The target was a helix-turn-helix protein from Rhodospirillales.

Target sequence: MAYKKKPNPQPIQAAEPISRLLTPEEAGQLMGVAAQTLAHWRNRGCGPRYLTLTARCIRYDEAVLRAWLDSRIRASTAENEE

Starting nanobody, numbered sequentially along the chain: QVQLQESGGGLVQAGGSLRLSCVASGRDNSTYLDVWFRQAPGKERKFVAAIVGLIILYAESVKGRFTISRDNAKNTVHLQMNSLKPEDTAVYYCHSWDLLTDKQYWGKGTQVTVSS

All structures and binding effects described here were computed, and none was measured.

The first design combined T31Q in CDR1 with G53M in CDR2. Binder T31 had touched target G32 and V33 and hydrogen-bonded to the G32 backbone, while G53 had only grazed target L30, M31 and G32. When the mutations were applied, predicted contact with the target weakened greatly. No reliable pose emerged to show why.

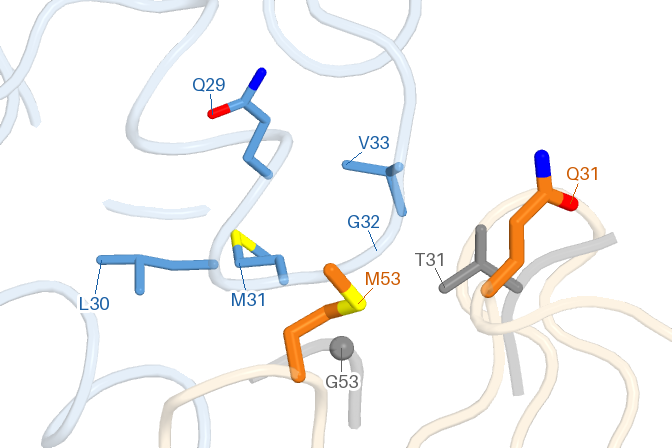
G53M and T31Q near target Q29 to V33, with old side chains gray, new ones orange and target residues blue. Dashes in these pictures mark polar contacts in a single prediction; the discussion ignores those that don't recur across predictions.

G53L was paired with I55L, where the CDR2 isoleucine had rested against target L30, M31, R66 and L69. After these mutations, the predicted affinity was much lower. The pose was uncertain, though a second large hydrophobic residue at 53 may have crowded the loop.

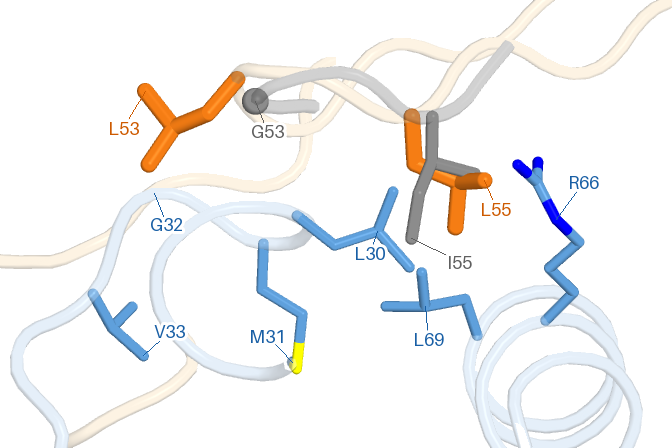
I55L and G53L near target L30, M31, R66 and L69.

L54P, L57F and D102N came next. Binder L54 had shared a backbone hydrogen bond with target L30, L57 had lain against R66 and L69, and D102 in CDR3 had formed a salt bridge with R72. The binder showed a large predicted loss in affinity and no dependable pose. Proline lacks a backbone NH and asparagine lacks a charge, so both polar links may have suffered.

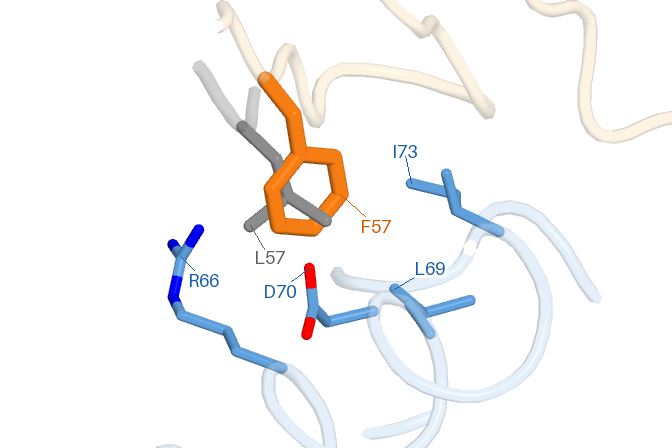
L57F near target R66, L69, D70 and I73.

L57F was then combined with L100Q, replacing a CDR3 leucine that had touched target T37. With these applied, modelled contact weakened sharply. The binder could not be placed reliably, and the two effects could not be separated.

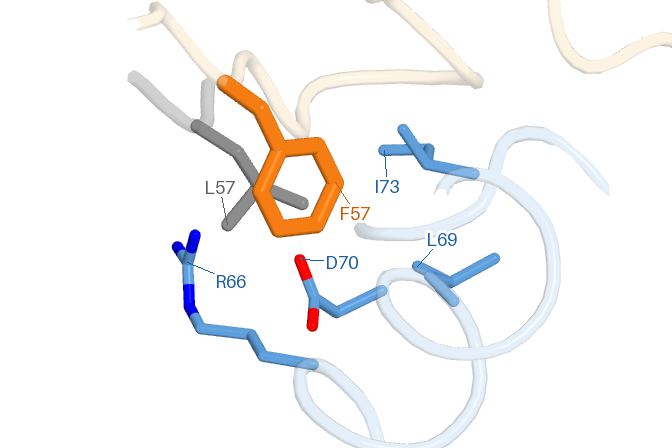
L57F beside target R66, L69, D70 and I73.

L54F, L57F and L100F put rings in place of the leucines contacting target L30, R66 and L69, and T37, respectively. The expected affinity was far lower, with no trustworthy pose. All three designs containing L57F had fared badly, suggesting a poor fit, although it was never tested alone.

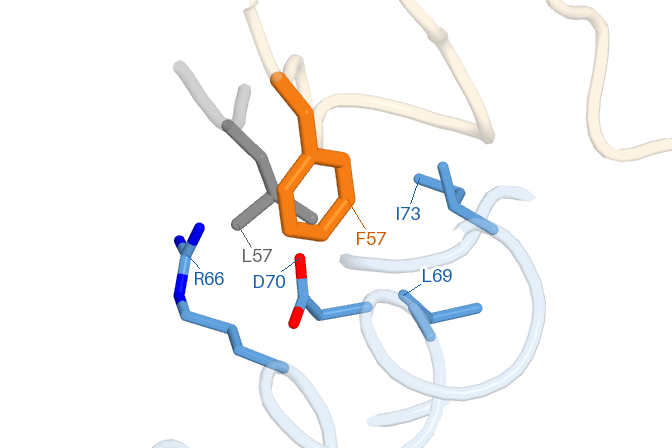
L57F alongside target R66, L69, D70 and I73.

G53N and I56T altered the lightly contacting glycine and an isoleucine whose backbone had hydrogen-bonded to target R66. The binder showed a predicted gain in affinity over the starting nanobody, and this design became the parent sequence. N53 hydrogen-bonded to the backbone of target Q29 and settled against M31 and G32, while T56 kept the R66 bond. The new amide plausibly helped by satisfying an exposed backbone group.

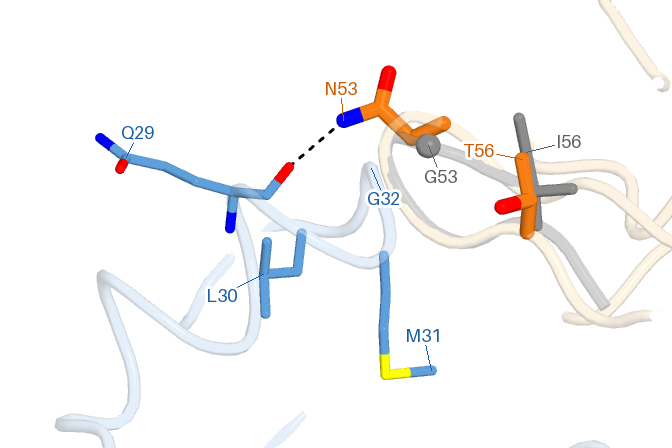
G53N and I56T, with target Q29, L30, M31 and G32.

The next design carried V52F, W97Q and Q104R. Binder V52 had touched target L69, W97 had covered R72, A75 and S76, and Q104 had met S76. Once they were applied, computed contact weakened greatly. F52 reached target M31 and V33, Q97 hydrogen-bonded to R72 and S76, and R104 to the A75 backbone. However, R104 sat near the like charge of R72, and binder T31 and N53 lost their original hydrogen bonds, with N53 finding other partners. Repulsion and a displaced CDR2 may have outweighed the additions.

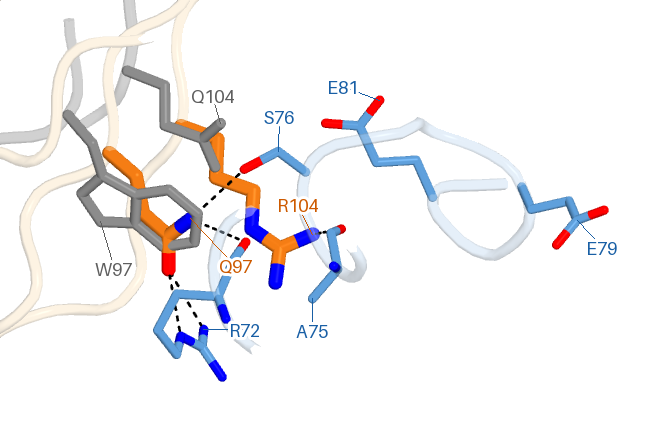
W97Q and Q104R near target R72, A75 and S76.

V52Y and L54N replaced the residues lying against target L69 and L30. The predicted affinity was much lower than for the parent sequence. No convincing pose formed, but bulk at 52 or the loss of a greasy side chain at 54 could have contributed.

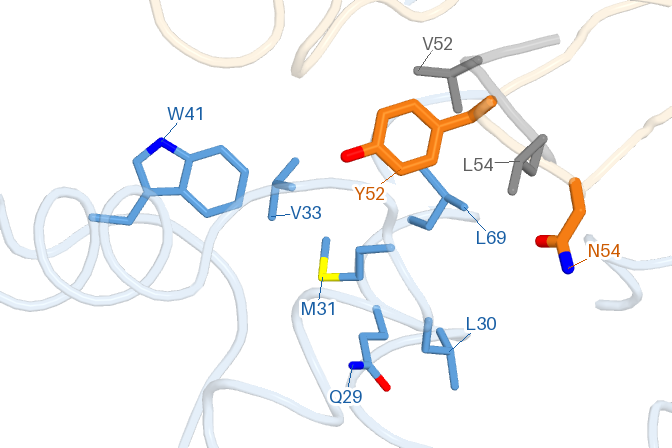
V52Y and L54N near target L30, M31 and L69.

T31P, V52M and L54F changed the binder's contacts with target G32 and V33, L69, and L30, respectively. The binder showed a large computed loss in affinity. P31 gave up the G32 hydrogen bond but touched target V33 and W41, M52 added M31, and F54 kept its backbone bond. Binder V35 lost target I73 and L57 lost R66, suggesting that the larger side chains had shifted the fit.

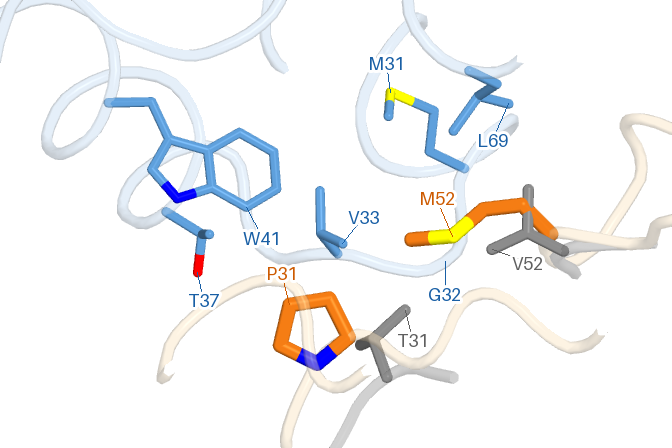
V52M and T31P near target M31, V33, W41 and L69.

N53D, L99Y and D102N followed. Binder N53 had bonded to target Q29, L99 had brushed M31, W41, W68 and R72, and D102 had paired with R72. When they were applied, predicted contact weakened severely, leaving no credible pose. Aspartate cannot donate a side-chain hydrogen bond to a backbone carbonyl, and N102 cannot form a salt bridge; either might have mattered.

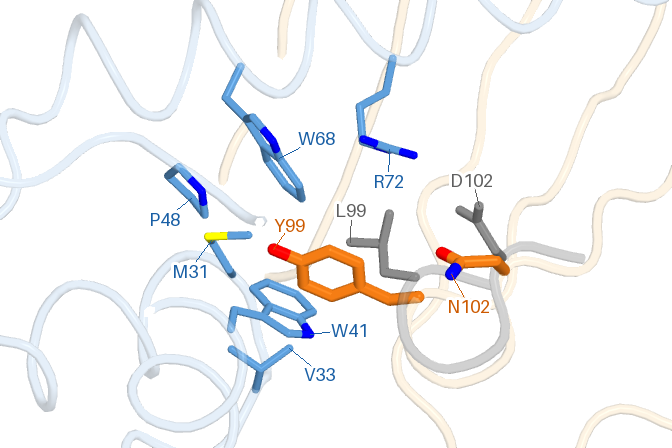
L99Y and D102N laid onto the parent sequence's pose, near target W41, W68 and R72.

A50W and L57D replaced a CDR2 alanine touching target I73 and the leucine on R66 and L69. The modelled affinity was far lower. W50 contacted target L69 and I73 and hydrogen-bonded to D70, but D57 lay close to that same acid, and binder F37 lost target T77. Trading hydrophobic contact for repulsion at 57 was a likely cost.

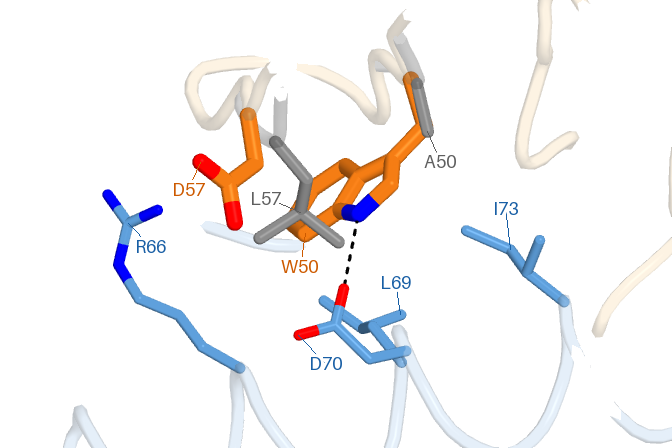
A50W and L57D near target R66, L69, D70 and I73.

D28T, T31P and W97L were tried together. Binder D28 had made no steady contact, T31 had bonded to target G32 and touched V33, and W97 had covered R72, A75 and S76. The binder showed a predicted gain in affinity, and all three were carried into the parent sequence. T28 stayed clear of the target, P31 kept V33 and L97 kept R72. Binder L33 gained target I73, V52 gained M31, and H95 hydrogen-bonded to S76. The smaller residue at 97 may have allowed closer seating, and the G32 bond appeared dispensable.

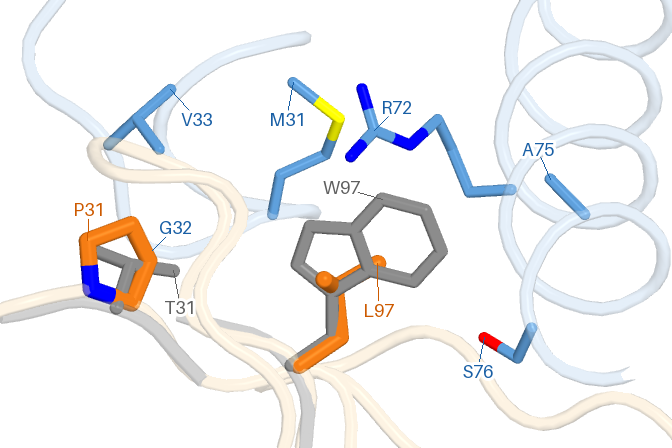
T31P and W97L near target G32, V33, R72 and S76.

V52A and Q104N shortened the side chains touching target M31 and L69, and S76. With these applied, computed contact strengthened, and the design became the parent sequence. Both residues kept their partners, while binder I55 gained a backbone-to-backbone hydrogen bond with target L30. Less bulk at 52 probably let CDR2 approach more closely, though N104 may also have contributed.

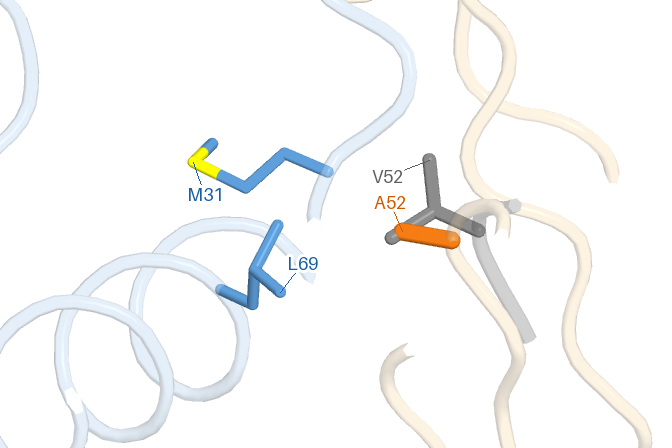
V52A with target M31 and L69.

P31M and A52F enlarged the residues facing target V33, and M31 and L69. The predicted affinity was much lower, and the pose unreliable. This fitted limited room at 52, where every larger residue tried had belonged to a much weaker design.

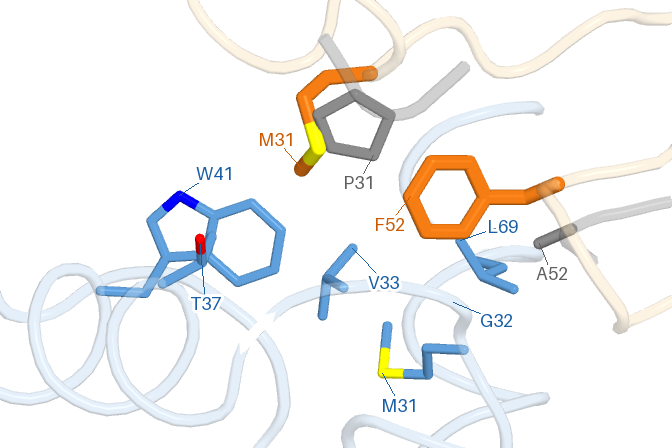
A52F and P31M near target M31, V33 and L69.

L33S and N53R replaced a CDR1 leucine on target L69 and I73 and the asparagine bonded to Q29. The binder showed a predicted loss in affinity relative to the parent sequence. S33 scarcely reached the helix, R53 kept only G32, and binder L99 and L100 lost target W68 and W41. New contacts from L57 to target D70 and L99 to R72 apparently did not compensate.

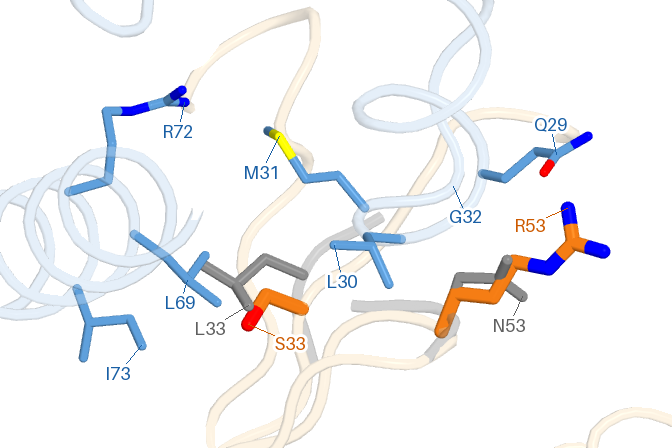
N53R and L33S near target Q29, G32, L69 and I73.

L54Y and L57D changed the leucines on target L30 and on R66 and L69. When they were applied, expected contact weakened greatly. No secure pose was found, but D57 may again have been repelled by target D70.

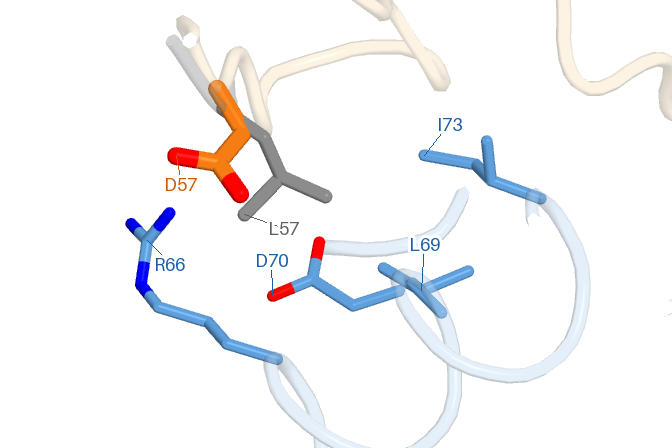
L57D near target R66, L69, D70 and I73.

L33R and N53S revisited the positions contacting target L69 and I73, and Q29, M31 and G32. The computed affinity was far lower, with the pose unresolved. Arginine probably suited the hydrophobic patch poorly, and serine may have been too short to reach Q29.

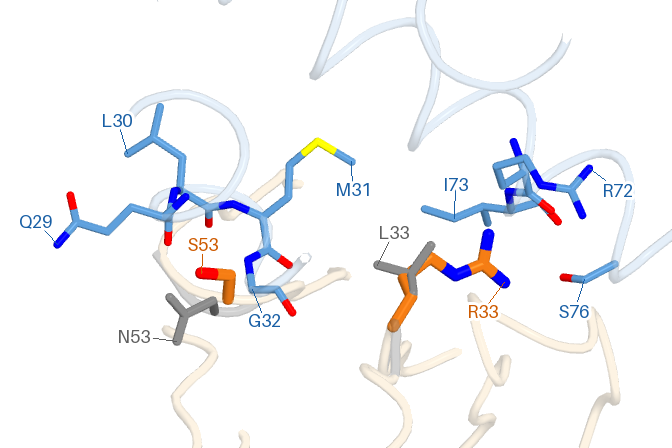
N53S and L33R laid onto the parent sequence's pose, near target Q29, R72 and I73.

T56D and L57R altered the backbone partner of target R66 and the leucine on R66 and L69. The binder showed a large predicted loss in affinity. D56 kept the backbone bond and R57 formed a salt bridge with target D70, but R57 also lay near the positive R66 and gave up L69, while binder A52 lost M31. Between an acid and a base, either charge at 57 seemed to meet repulsion.

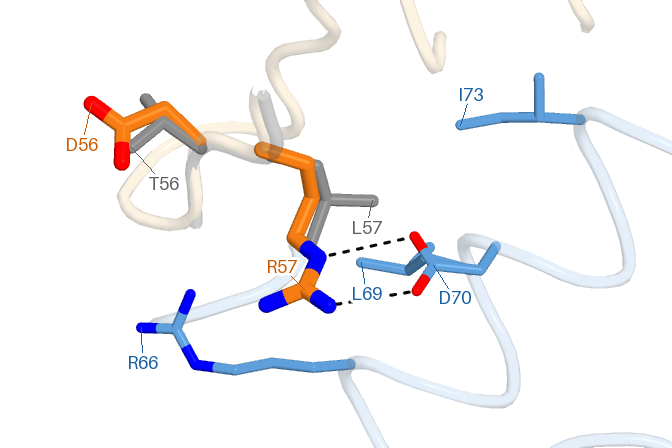
L57R and T56D near target R66, L69, D70 and I73.

The best design carried D28T, T31P, V52A, G53N, I56T, W97L and Q104N. It had a confidently modelled interface and was predicted to bind far better than the starting nanobody.

Final sequence: QVQLQESGGGLVQAGGSLRLSCVASGRTNSPYLDVWFRQAPGKERKFVAAIANLITLYAESVKGRFTISRDNAKNTVHLQMNSLKPEDTAVYYCHSLDLLTDKNYWGKGTQVTVSS

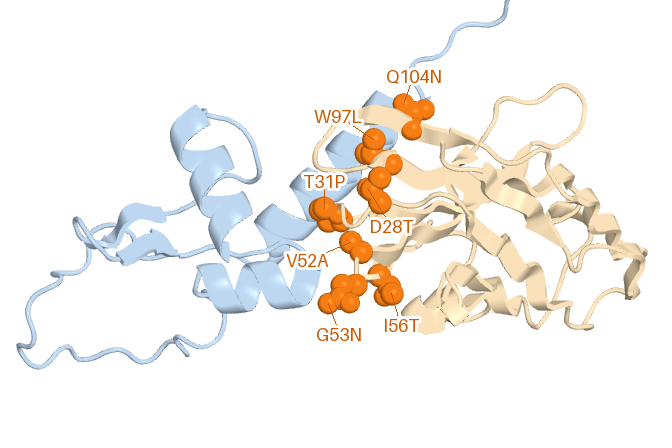
The final complex, with the target pale blue, the binder pale orange and the mutated side chains as orange spheres.

The predictions favored hydrophobic cover for target L69 and I73, supplied by binder L33, V35, F37, F47, I55 and L57. In CDR2 they favored a small residue at 52, asparagine at 53, and backbone hydrogen bonds from 54 and 55 to target L30 and from 56 to R66. In CDR3, L97 and the acidic D102 met target R72, L99 and L100 met W68 and W41, and H95 and N104 met S76.

They disfavored bulk at binder positions 52 and 53, a ring or charge at 57, polar residues at 33, replacing L54, losing the acid at 102, and positive charge near target R72. Because mutations always came in groups, these preferences were inferences, best supported where a pattern recurred, as at 52 and 57.